# Designing a minibinder for a bacterial DUF86 protein

The target is a bacterial DUF86 domain-containing protein.

Target sequence: MPNPRDIRDYLHDILHDIDNARNFTSNMSLPEFQADEKTIYAVAKCLENIGEAVKRMPDDIRDKYNIIPWREIAGMRDILSHEYFQVEVAEMWITVQNDLQSLEDAVKQILSEMEFRQ

Starting binder: EAEKYALERIEELAELLRELLDGKESPNQGFRFAYEYKVFSKRAGKEERKLFREIMKEIIDEFLARQ

All structures and outcomes here are computational predictions, not measurements.

## E25A

Q: Should the binder's E25A mutant bind worse than the starting design?

A: No, it is predicted to bind far better, and becomes the incumbent. In the binder's loop, E25 has no stable partner, while A25 grazes target N98. Binder L20 and the S26 backbone also engage that asparagine, though N28 loses its hydrogen bond to target S102. A small side chain may let the loop settle closer.

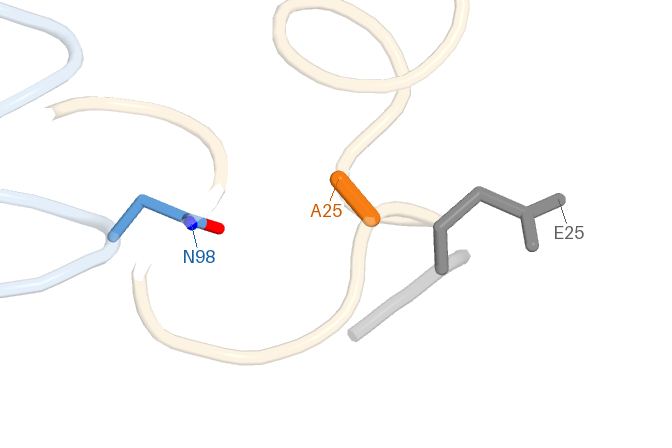
E25A beside target N98, with the old side chain gray, the new one orange and the target blue. The close-ups each come from a single predicted structure, whose polar contacts are dashed; the text follows the consensus of the predictions, so the two can differ.

## Y37H

Q: Does Y37H cost us any binding?

A: Yes, the predicted loss is large. On binder helix 2, Y37 lies against target V87, E88 and E91 and hydrogen-bonds to E88. The shorter histidine may not replace that grip here, but the mutant cannot be placed reliably.

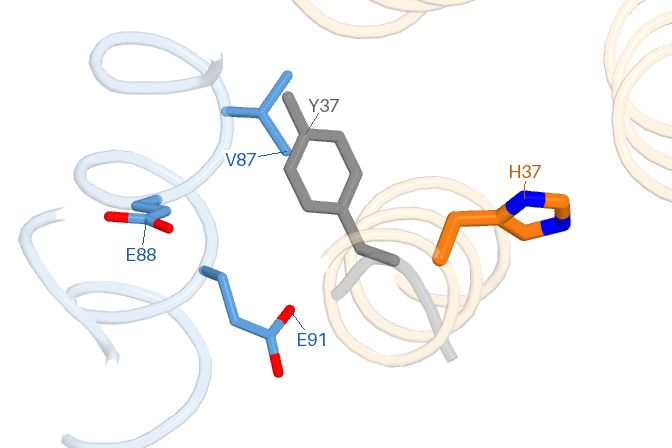
Y37H with target V87, E88 and E91.

## D61N

Q: Does D61N undermine what the incumbent does well?

A: No, predicted binding improves, and the swap stays. Both side chains hydrogen-bond from helix 3 to target Q86, so that bond needs no charge. Binder R53 gains a salt bridge to target E88, while Y37 and K57 lose some packing. The benefit may be indirect.

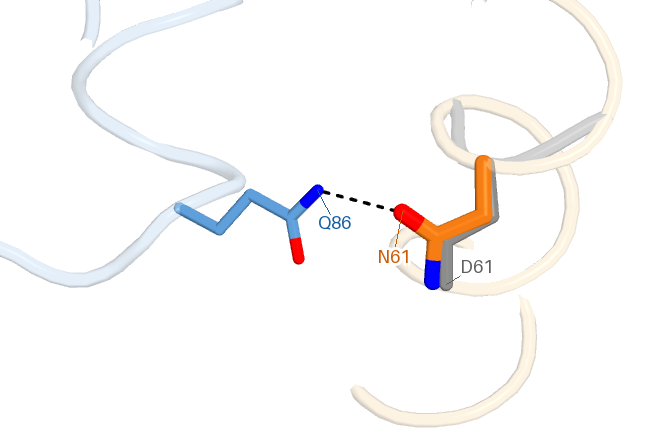
D61N with target Q86.

## L17M, Y37H and L64V

Q: What do L17M, Y37H and L64V together do to affinity?

A: They raise predicted affinity, and all three carry forward. M17 rests against target I94, which leucine only skims. H37 hydrogen-bonds to target E91, where tyrosine uses E88, and V64 keeps leucine's contacts with target L30 and P31. No single swap earns the credit, but histidine's earlier failure suggests that its value depends on the surrounding sequence.

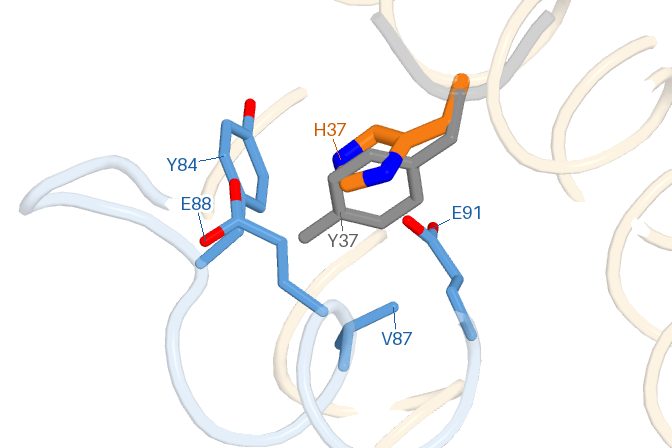
Y37H with target Y84, V87, E88 and E91.

## M17L and H37Y

Q: Should a mutant with M17L and H37Y bind worse than the incumbent?

A: Yes, far worse in the prediction. L17 scarcely reaches target I94, and Y37 touches target E91 without histidine's hydrogen bond. V64 is still present, so valine alone seems unable to account for the previous gain.

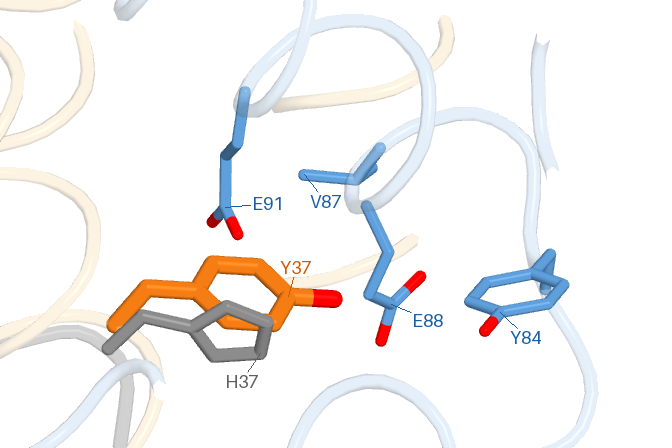
H37Y with target Y84, V87, E88 and E91.

## N28R

Q: Is there a binding cost to N28R?

A: No, predicted binding holds, though the incumbent stays. Like asparagine, R28 touches target P69 and hydrogen-bonds to target S102. Its backbone bond to target D99 disappears, a loss the loop apparently tolerates.

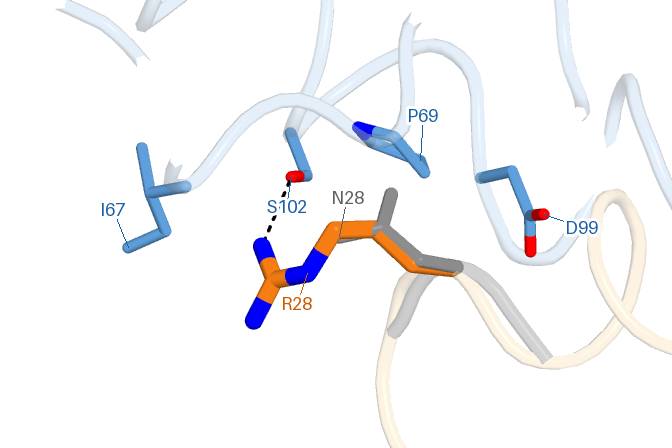
N28R with target I67, P69, D99 and S102.

## G30K

Q: Does G30K undercut the incumbent?

A: Yes, modelled binding falls sharply. K30 leans on target I94 and D99, but the backbone bonds from binder positions 28 and 30 to that aspartate vanish, as does M17's packing on target I94. Glycine, lacking a side chain, probably permits a closer backbone approach.

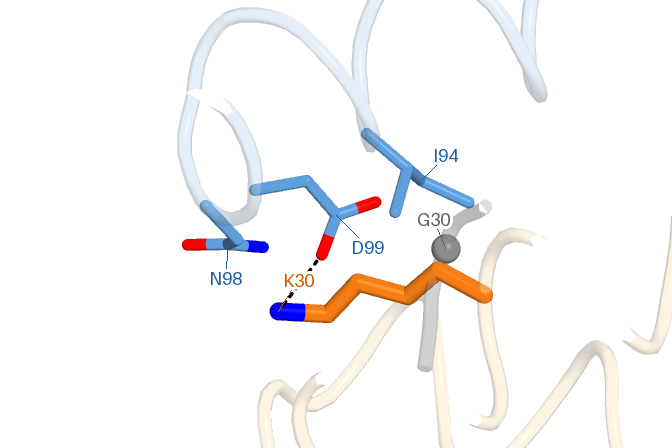
G30K with target I94, N98 and D99.

## F33Y and N61Y

Q: How do F33Y and N61Y affect affinity?

A: They lower predicted affinity greatly. In the incumbent, F33 contacts target E91 and N61 hydrogen-bonds to target Q86. Both swaps add bulk, but without a trustworthy bound structure we cannot assign a cause.

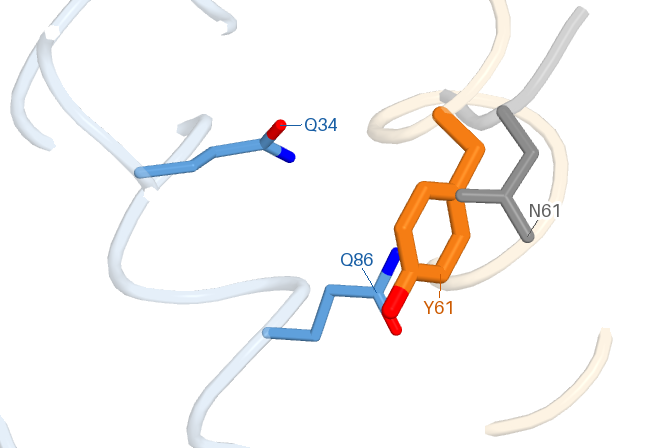
N61Y laid onto the incumbent's pose, with target Q34 and Q86.

## L20Y and L21M

Q: Should we expect weaker binding from L20Y with L21M?

A: No, about the same is expected, and neither is kept. Both leucines contact target I94. Y20 spreads across target W93, I94 and N98 and hydrogen-bonds to W93, whereas M21 merely brushes target L30. Gains and losses may cancel.

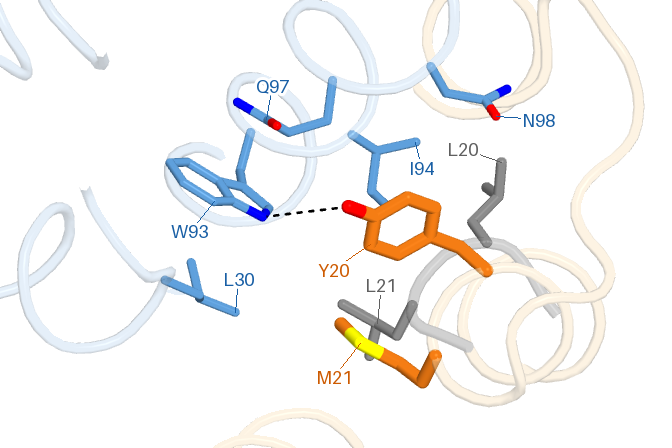
L20Y and L21M with target L30, W93, I94 and N98.

## A25R and F31Y

Q: Do A25R and F31Y cost us anything?

A: Yes, predicted binding drops, even though R25 adds a hydrogen bond to target N98 and Y31 adds one to the target D99 backbone. The ring trades target P69 for E72, and binder M17 and Q67 lose packing. A hydroxyl may suit this largely nonpolar pocket poorly, but either swap could be responsible.

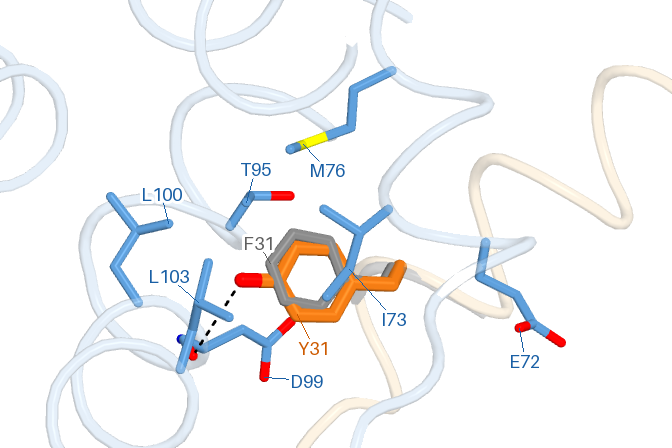
F31Y with target E72, I73, M76, T95 and D99.

## A25M

Q: Does A25M undermine the incumbent's hold?

A: Yes, severely, by prediction. A25 lightly touches target N98, while the methionine mutant finds no dependable placement. Alanine also beats glutamate here, so small size may matter more than simply removing a charge.

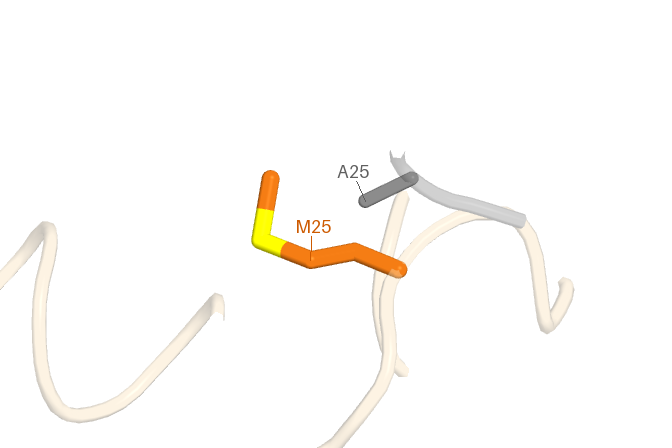
A25M laid onto the incumbent's pose, with no target residue near enough to draw.

## F52H and V64L

Q: What happens to affinity with F52H and V64L?

A: Computed affinity falls. H52 settles against target Y84, where phenylalanine only grazes target V87, and L64 adds target Q34 to L30 and P31. Elsewhere, contacts shift both ways: binder R32 gains a salt bridge to target E72, while K57 leaves target Q86. These changes do not clearly explain the decline.

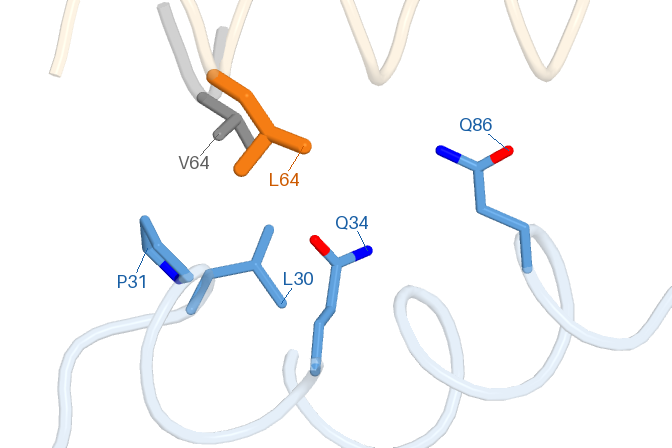
V64L with target L30, P31, Q34 and Q86.

## R32E

Q: Should R32E bind worse than the incumbent?

A: Yes, it is predicted to bind far worse, and its position on the target becomes uncertain. Binder R32 lies against target E72, so reversing its charge plausibly sets two acids repelling each other.

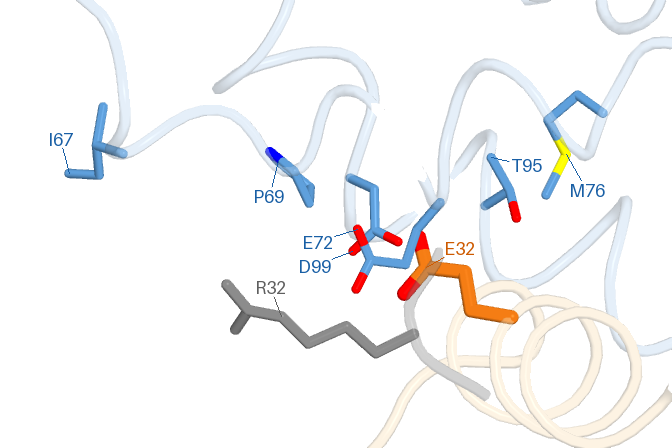
R32E laid onto the incumbent's pose, with target residues including P69, E72 and D99.

## F31I and M56D

Q: Do we give up any binding with F31I and M56D?

A: Yes, a great deal in the prediction. I31 misses target P69 and M76, both reached by the ring. D56 still meets target V87, but puts a charge against a nonpolar side chain. Either mismatch could contribute.

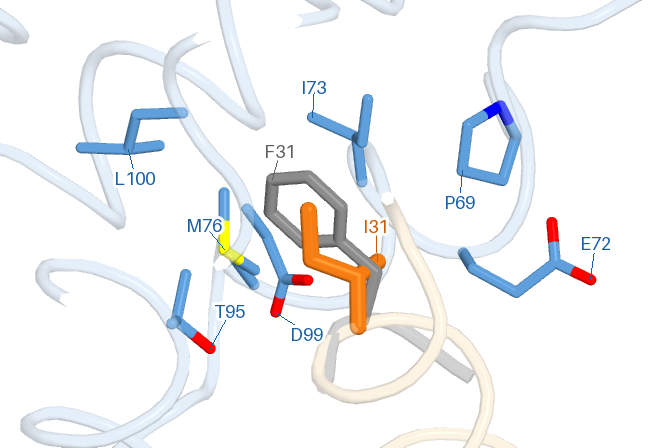
F31I with target P69, E72, I73, M76, T95 and D99.

## L20A and F33L

Q: Do L20A and F33L undermine the incumbent's strengths?

A: No, they are predicted to build on them, and both carry forward. A20 retains contact with target I94, and L33 with target E91. Binder M17 now reaches target A90, and Q29 gains a backbone bond to target D99, though N28 loses its bond to target S102. Together, the smaller side chains may allow a snugger fit.

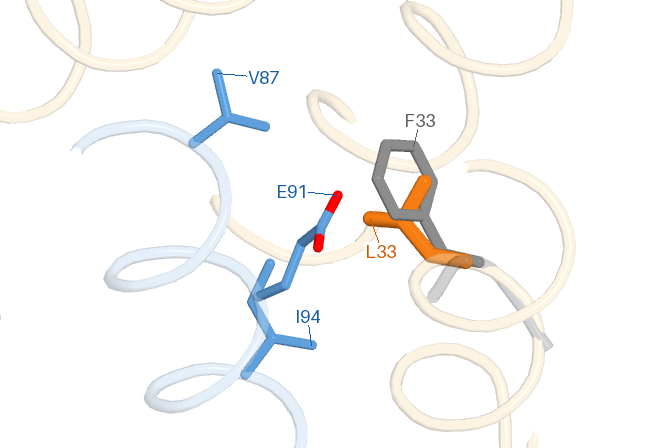
F33L with target V87, E91 and I94.

## I60F and N61T

Q: What do I60F and N61T do to affinity?

A: They sharply lower predicted affinity. F60 keeps target A90 but leaves V87 for L30 and Q34, and T61 loses the hydrogen bond to target Q86. Binder S26 and K38 also lose hydrogen bonds, suggesting a disturbance that spreads beyond helix 3.

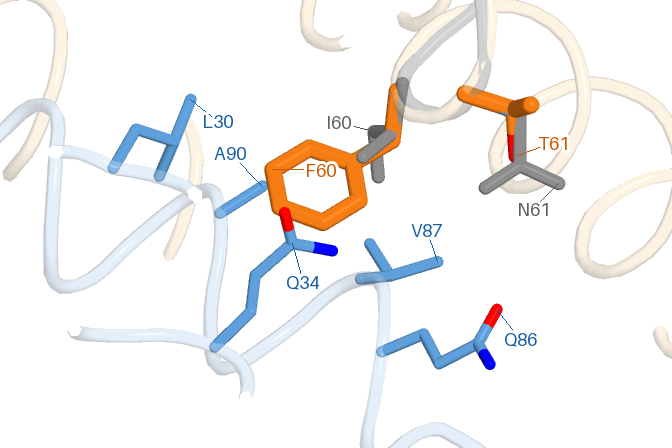
I60F and N61T with target L30, Q34, Q86, V87 and A90.

## Y35W

Q: Should Y35W weaken binding?

A: No, predicted binding is about the same, and tyrosine stays. W35 keeps contact with target R71 and E72 and extends to G75, but lacks the hydrogen bond to R71. Binder K38 also loses its bond to target D78. The broader ring may compensate.

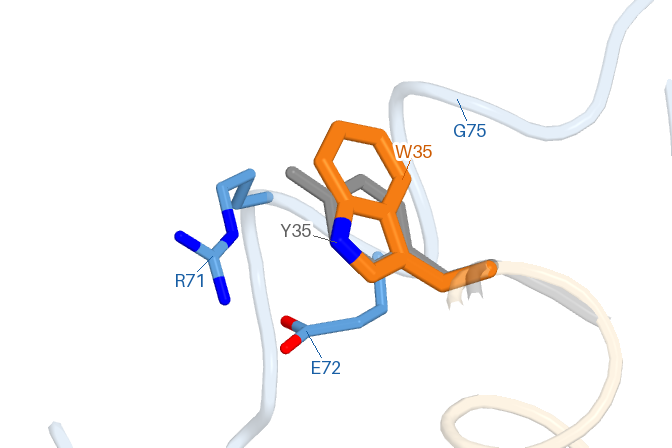
Y35W with target R71, E72 and G75.

## F31N

Q: Does F31N carry a cost?

A: Yes, a large predicted one. F31 nestles among target P69, I73, M76, T95 and D99, and of that packing N31 keeps only M76. A new hydrogen bond to target D99 apparently cannot replace the ring's nonpolar surface.

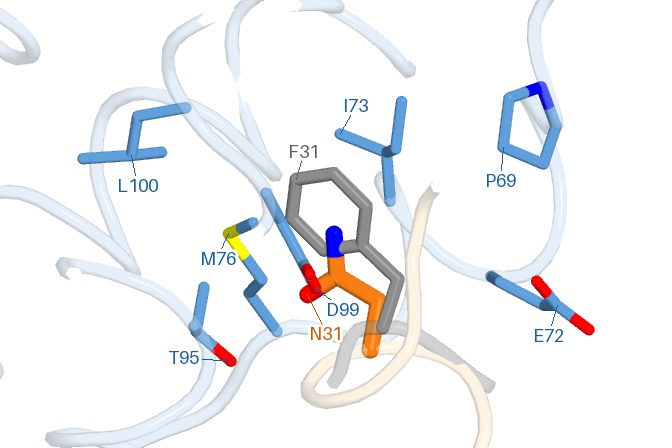
F31N with target P69, I73, M76, T95 and D99.

## F52H

Q: Does F52H alone undermine the incumbent?

A: No, it keeps pace in the prediction, but is not adopted. Both rings now rest on target Y84, and H52 gains a hydrogen bond to it as binder S41 loses its own. This points toward V64L as the trouble in the earlier pair, although the incumbent has changed since.

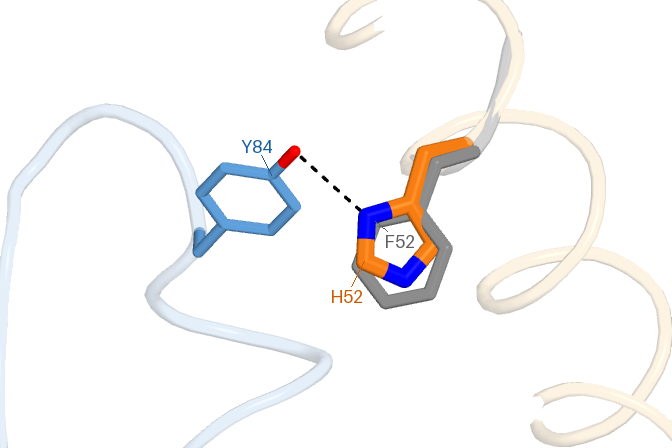
F52H with target Y84.

## What this target wants from a binder

The best design carries L17M, L20A, E25A, F33L, Y37H, D61N and L64V. Its interface is modelled with confidence, and it is predicted to bind far better than the start.

Final binder: EAEKYALERIEELAELMREALDGKASPNQGFRLAYEHKVFSKRAGKEERKLFREIMKEIINEFVARQ

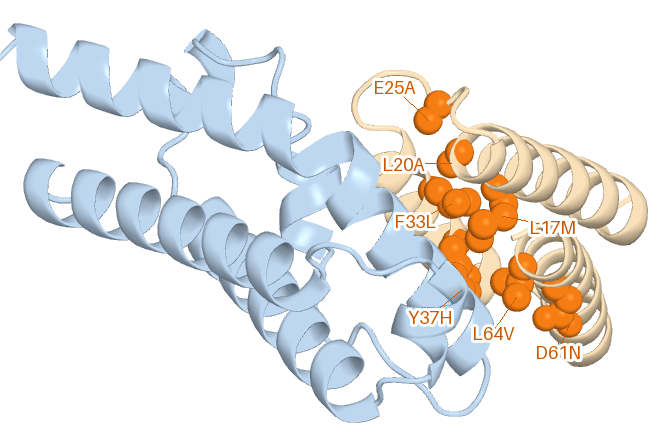
The final complex, with the target pale blue, the binder pale orange and changed side chains as orange spheres.

The predictions favor phenylalanine at binder position 31, in the pocket around target P69, I73 and M76. Nearby they favor small residues, A25 and G30, with the binder backbone hydrogen-bonding to target N98 and D99, and arginine over glutamate at 32.

They also favor modest nonpolar side chains: M17, A20 and L21 on target I94, M56 and I60 on target V87, and V64 on target L30 and P31. N61 supplies a neutral hydrogen-bond partner for target Q86, and H37 a partner for target E91. H37 is supported only alongside M17 and V64, and L33 only alongside A20.

Avoid long side chains at binder positions 25 and 30, a small polar residue at 31 and an acid at 32. Positions 28, 35 and 52 tolerate the single swaps tried, but extra contacts alone do not ensure better predicted binding.